The surface covered by the binder was a mostly helical face of the metal-binding protein SmbP, rich in histidine, lysine and glutamate, with a hydrophobic patch toward one end. The binder was a 79-residue minibinder.

Target: MRLNVYIAVATISFFGFSGVGFAGSSMHVDIAKKHCNETVSAGESGLDHGGQGHGGVAVKHFKKMIHEAGECVGHGQGGIDASDASEATKMHGPEAMSLMKEAMSHAKTAVKHGELGHLDVLMGHGKDALALAREGLKHANEMN

Starting binder: SEEEEEEEELSDDDRDEAMEELSELEEEVFRALMRGASDEEIEEALSRLAKFGDENPEFKEQVDKQLKMFRKAWAQQKQ

Every structure and outcome here was computed, and none was measured. Each trial was compared with the parent sequence, the best design up to that point.

## Trial 1

With Leu33Ala in helix 2 and Gly36Lys in a loop, the modelled interface deteriorated sharply. Binder Leu33 had rested against target Met27, while Gly36 had no lasting contact. The variant could not be placed reliably, so lost hydrophobic contact and reduced loop flexibility both remained possible causes.

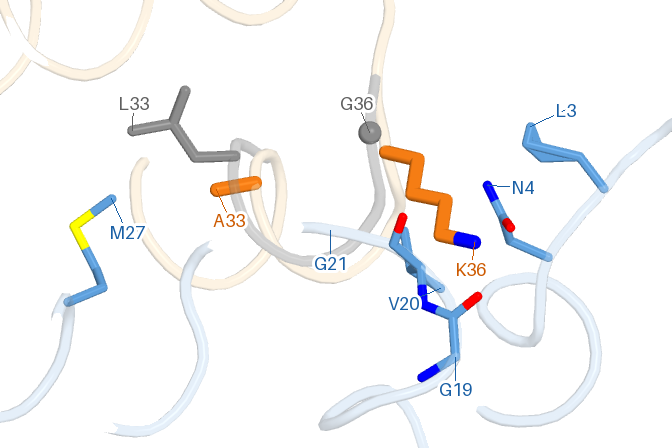
Leu33Ala and Gly36Lys overlaid on the parent pose near target Met27 and Gly21, with old side chains gray, new ones orange and target residues blue. Throughout, dashed lines are the polar contacts of just the one model drawn; the text follows the consensus of the predictions, so the two can differ.

## Trial 2

Glu3Val in helix 1 and Gln62Arg in helix 4 were predicted to be strongly deleterious. Binder Glu3 had only grazed target Val57, but Gln62 had hydrogen-bonded to Lys64 and Glu68 and lain against Glu38. No dependable pose emerged; a long, positive arginine may have fitted poorly beside Lys64.

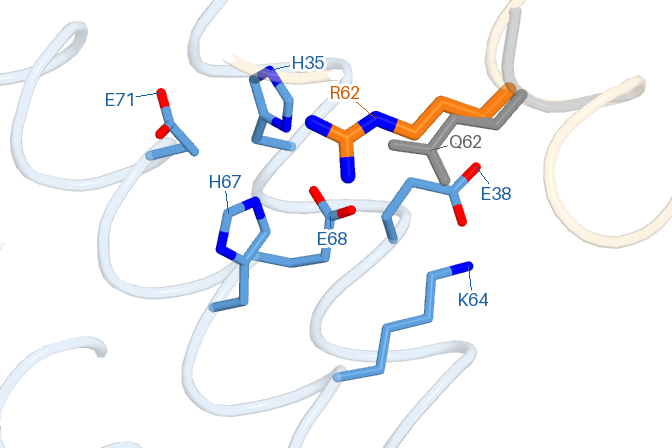
Gln62Arg overlaid on the parent pose, with target Glu38, Lys64 and Glu68.

## Trial 3

Met34Asn in helix 2 and Gln76Lys in helix 4 were computed to be favorable, and both were carried forward. Binder Met34 had contacted target Phe17, Ala23 and Gly24, whereas the smaller Asn34 kept to Ala23. Position 76 had no steady partner before or after. Elsewhere, binder Arg15 settled against target Lys60, but the contacts did not clearly explain the gain.

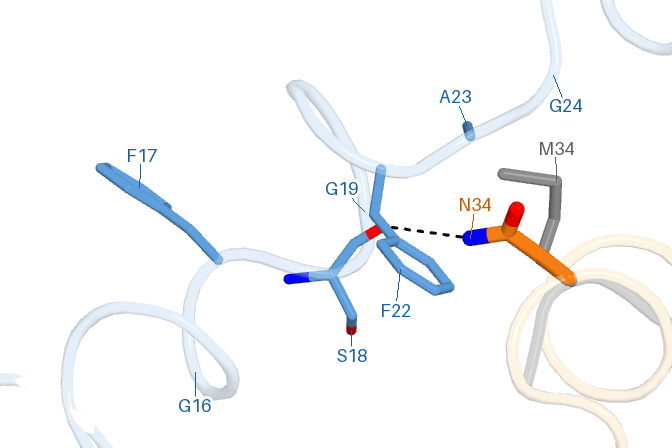
Met34Asn beside target Phe17, Ala23 and Gly24.

## Trial 4

The variant carrying Met19Glu in helix 2 and Gln66Tyr in helix 4 was expected to be a much weaker binder. Its Met19 predecessor had lain against target Lys64 and His67, with a backbone hydrogen bond to the latter, and binder Gln66 had leaned on Lys34. With the new pose uncertain, either charge replacing a hydrophobic side chain or the bulky ring could have been responsible.

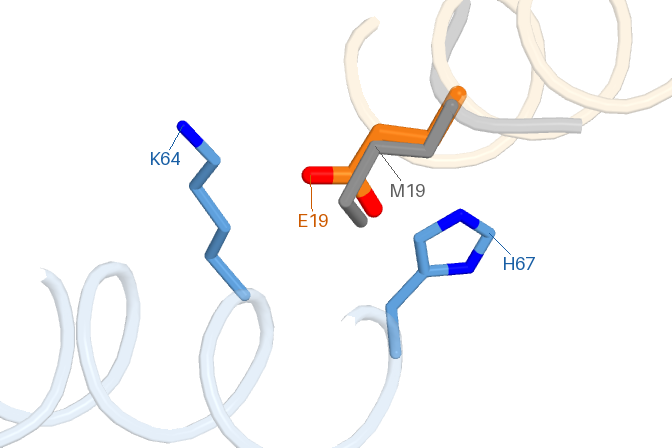
Met19Glu overlaid on the parent pose, with target Lys64 and His67.

## Trial 5

Glu26Ser and Phe30Ile, both in helix 2, made the modelled interaction far weaker. Binder Glu26 had hydrogen-bonded to target His35, and Phe30 had nestled among Met27, His28, Ile31 and His75. No reliable complex was predicted. Serine probably lacked the reach, and isoleucine the broad aromatic face, to preserve those contacts.

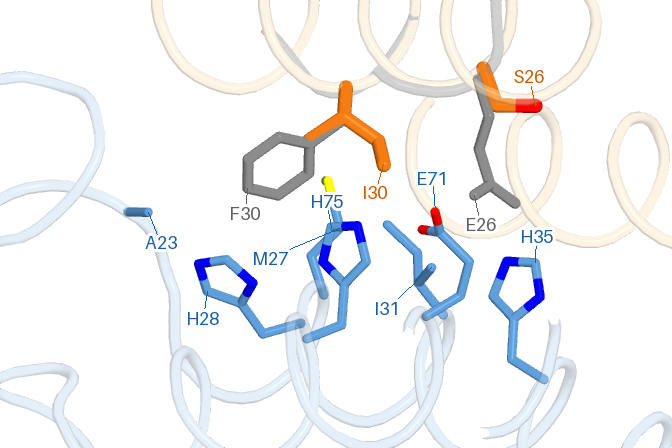
Glu26Ser and Phe30Ile overlaid on the parent pose, with target Met27, His28, Ile31, His35 and His75.

## Trial 6

Asp12Phe and Glu27Asp, also in helix 2, were computed to be highly unfavorable. Binder Asp12 had formed a salt bridge with target Lys63, while Glu27 had merely brushed His75. Phenylalanine cannot make that bridge, but without a trustworthy pose the cause stayed open.

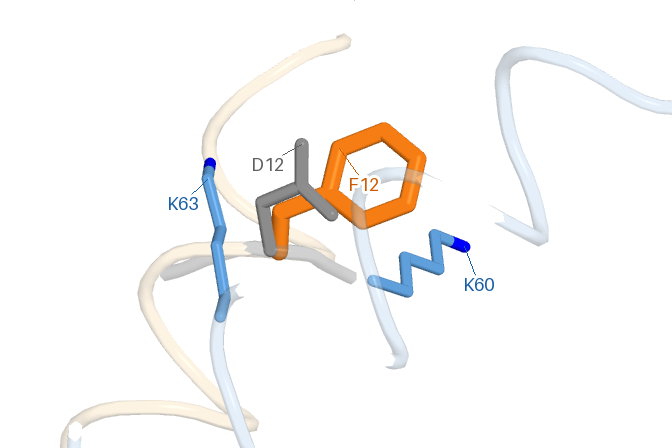
Asp12Phe overlaid on the parent pose, with target Lys60 and Lys63.

## Trial 7

Glu5Pro and Glu8Tyr in helix 1 were predicted to be neutral and were not kept. The binder's glutamates had skimmed target Val57, with Glu5 also near His49 and Glu8 near Lys60. In a shifted pose, Pro5 had no steady partner and Tyr8 just reached Lys60, suggesting that little had been at stake.

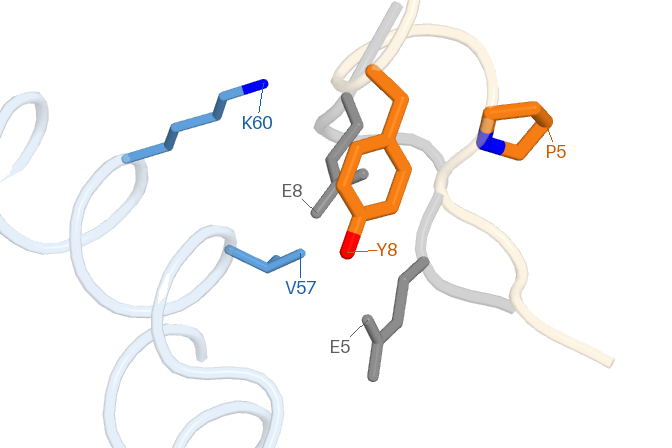
Glu5Pro and Glu8Tyr near target Val57 and Lys60, with the old binder overlaid on the new pose.

## Trial 8

With Glu7Phe in helix 1 and Arg15Leu in helix 2, the modelled interface improved greatly, and this became the parent sequence. Binder Glu7 had lacked a steady partner, but Phe7 lay against target Lys60, His61 and Lys64. Leu15 retained arginine's contact with Lys60 without its positive charge.

Lysine's hydrocarbon stem offers a surface for nonpolar side chains, which may have suited both swaps. The pose also shifted, and the binder gained a hydrogen bond from Glu8 to His49 and a salt bridge from Asp12 to Lys60. Neither swap could be credited alone.

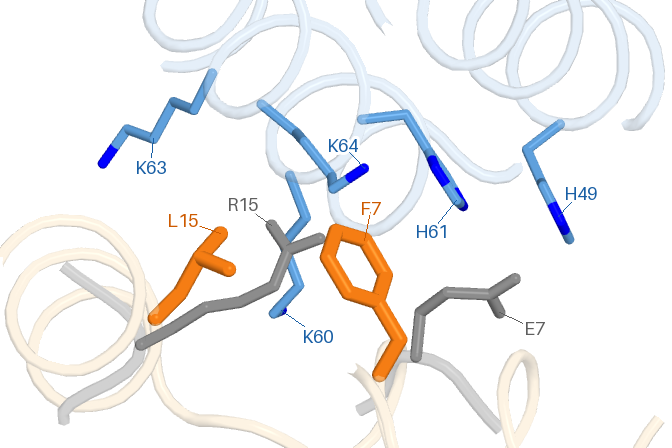
Glu7Phe and Arg15Leu with target Lys60, His61 and Lys64.

## Trial 9

Asp12Tyr and Leu33Ile in helix 2 left the modelled interaction about as strong, so the parent sequence stayed. Binder Ile33 still met target Met27. Tyr12 traded salt bridges with Lys60 and Lys63 for close contact with them and Val59, and removed a negative charge near Glu115. The binder also gained backbone hydrogen bonds to Lys60. These gains may have offset the lost bridges; an aromatic ring at position 12 was tolerated in this parent.

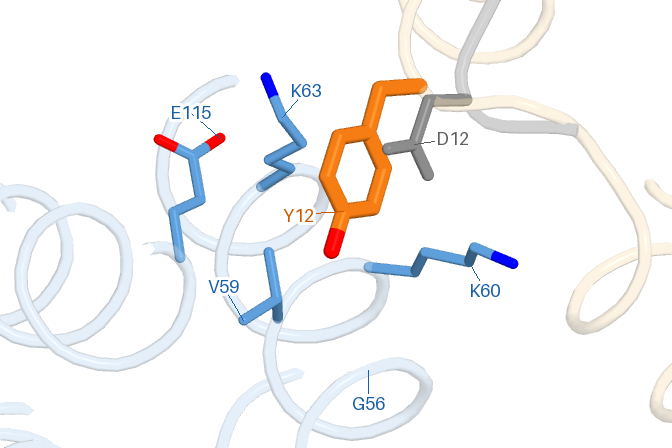
Asp12Tyr with target Val59, Lys60, Lys63 and Glu115.

## Trial 10

Glu8Asp in helix 1 and Gln77Ala in helix 4 were computed to make little difference and were set aside. Binder Asp8 kept the contacts with target His49 and Val57 and added a hydrogen bond to His61. Ala77 sat against Phe22, which glutamine had only grazed, and Leu33 gained a backbone hydrogen bond there. Losing the bridge from Asp12 to Lys60 perhaps cancelled these gains.

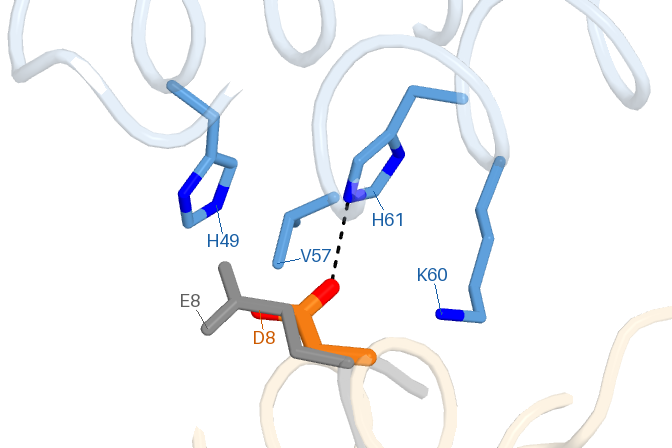
Glu8Asp with target His49, Val57 and His61.

## Trial 11

Leu33Ile in helix 2, now paired with Gln62Glu in helix 4, was predicted to be deleterious. Binder Ile33 again contacted target Met27. Glu62 formed salt bridges with Lys34 and Lys64, but put negative charge near Glu38 and Glu68, and binder Ser23 lost its hydrogen bond to His67. Since Ile33 had been tolerated earlier, Glu62 was the likelier cause: this mixed-charge site seemed to prefer a neutral amide.

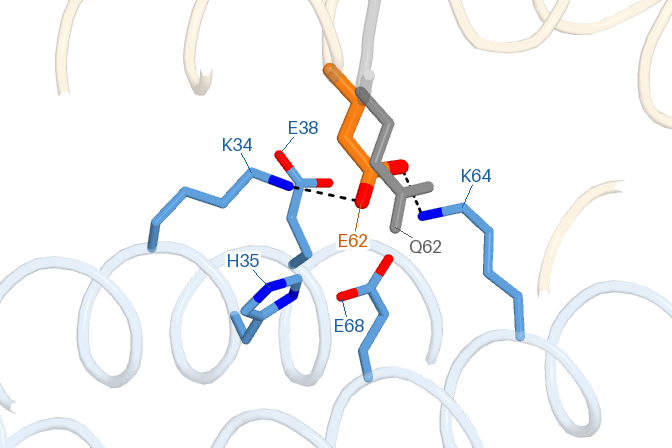
Gln62Glu among target Lys34, Glu38, Lys64 and Glu68.

## Trial 12

The modelled interface held level with Glu20Val and Asn34Arg in helix 2, and neither was retained. Binder position 20 skimmed target His67 before and after. Asn34 had hydrogen-bonded to the Ala23 backbone in this parent, whereas arginine only brushed Ser18, Phe22 and His28. Binder Phe30 also lost touch with Ala23, so these edge contacts appeared dispensable.

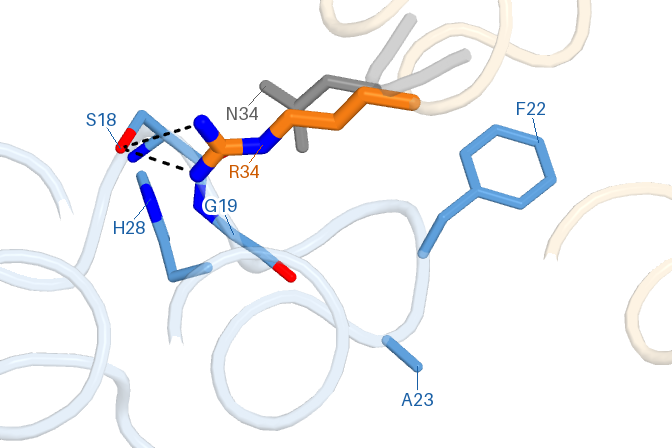
Asn34Arg near target Ser18, Phe22, Ala23 and His28.

## Trial 13

Glu26Asn in helix 2 and Gln62Tyr in helix 4 gave what was expected to be a far weaker binder. The swaps replaced the binder's hydrogen-bonding partners for target His35 and for Lys64 and Glu68, respectively. No pose was convincing; asparagine may have been too short, or tyrosine too bulky.

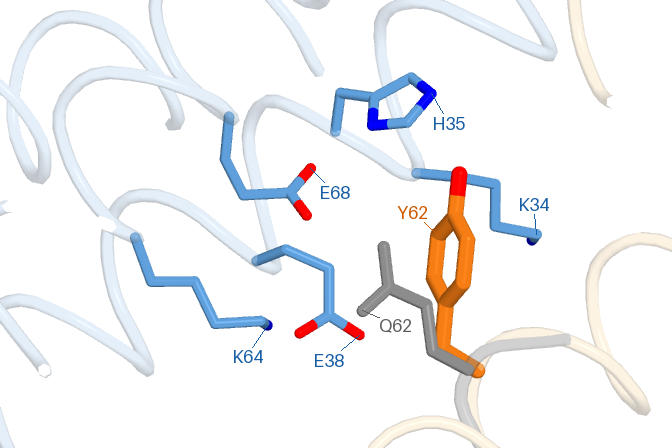
Gln62Tyr overlaid on the parent pose, with target Glu38, Lys64 and Glu68.

## Trial 14

The modelled interaction got weaker with Glu4Arg in helix 1 and Phe59Ser in a loop. Binder Glu4 had hydrogen-bonded to target His49, but arginine only skimmed His49 and His61. Ser59 lost phenylalanine's faint contact with Lys64. The missing hydrogen bond could have mattered, as could any support the ring gave the binder's own fold.

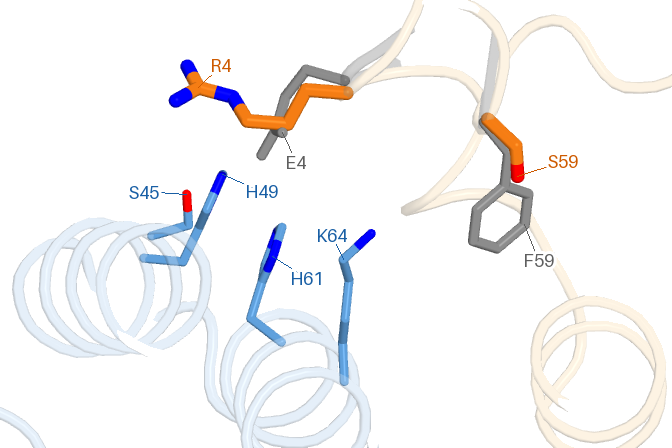
Glu4Arg and Phe59Ser with target His49, His61 and Lys64.

## Trial 15

Phe7Asn and Glu8Met in helix 1 were predicted to be neutral, leaving the parent sequence in place. Binder Asn7 contacted target Val57 instead of Lys60, His61 and Lys64, while Met8 gave up His49 and Val57. Asp12 lost its bridge to Lys60, though Leu10 gained a backbone hydrogen bond there. The contacts did not explain this tolerance, but Phe7 was evidently not essential.

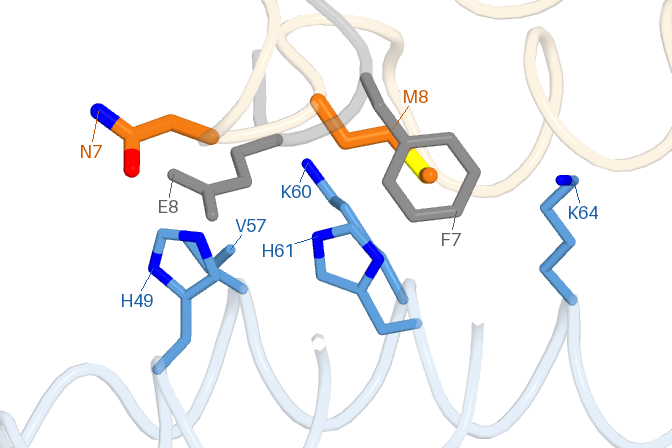
Phe7Asn and Glu8Met near target His49, Val57, Lys60 and His61, with the old binder overlaid on the new pose.

## Trial 16

Leu10Ala and Phe59Leu, both in loops, were computed to be strongly unfavorable. Binder position 10 lost its light touch on target Lys60, while position 59 still grazed Lys64. Phe7 also came away from Lys60, His61 and Lys64, although that loss had been tolerated in the previous trial. The larger loop residues may have held the binder in shape.

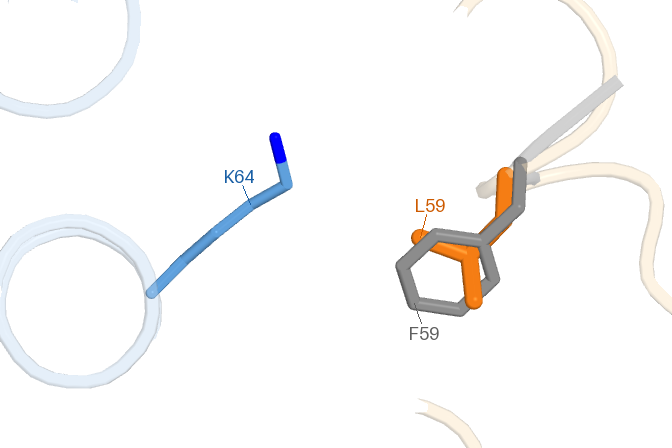
Phe59Leu beside target Lys64.

## What the target wants

The best design came from trial 8 and carried Glu7Phe, Arg15Leu, Met34Asn and Gln76Lys. Its predicted interface was confident and much improved over the start.

Final binder: SEEEEEFEELSDDDLDEAMEELSELEEEVFRALNRGASDEEIEEALSRLAKFGDENPEFKEQVDKQLKMFRKAWAKQKQ

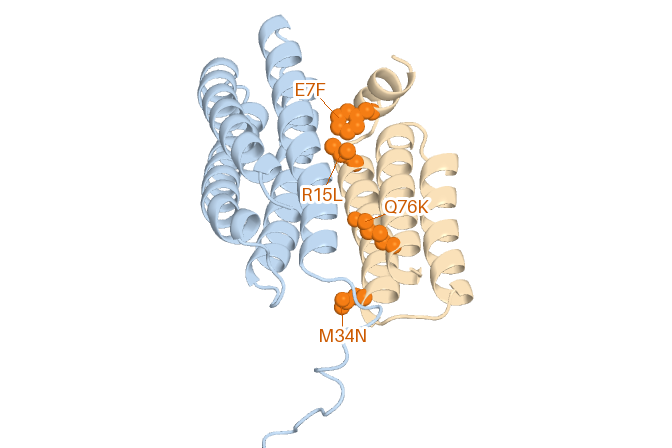
The final complex, with the target pale blue, the binder pale orange and the side chains changed from the start as orange spheres.

Because swaps came in pairs, individual preferences remained inferences. The predictions favored hydrophobic binder residues over the target's Met27 and Ile31 patch: an aromatic Phe30, leucine or isoleucine at 33, and the untested Met69 and Phe70. Along target Lys60 to His67, they favored nonpolar Leu15 and Met19, with Phe7 fitting well but replaceable. Among the binder's polar residues, they favored Glu26 for target His35, Glu4 for His49 and neutral Gln62 between Lys64 and Glu68, while the untested Ser23 bonded to His67 and Glu71.

Binder positions 8, 20 and 34 accepted varied side chains, and the best design tolerated tyrosine in place of Asp12. The predictions argued against charge or bulk at 62, charge at 19, and shrinking Leu10, Glu26, Phe30, Leu33 or Phe59.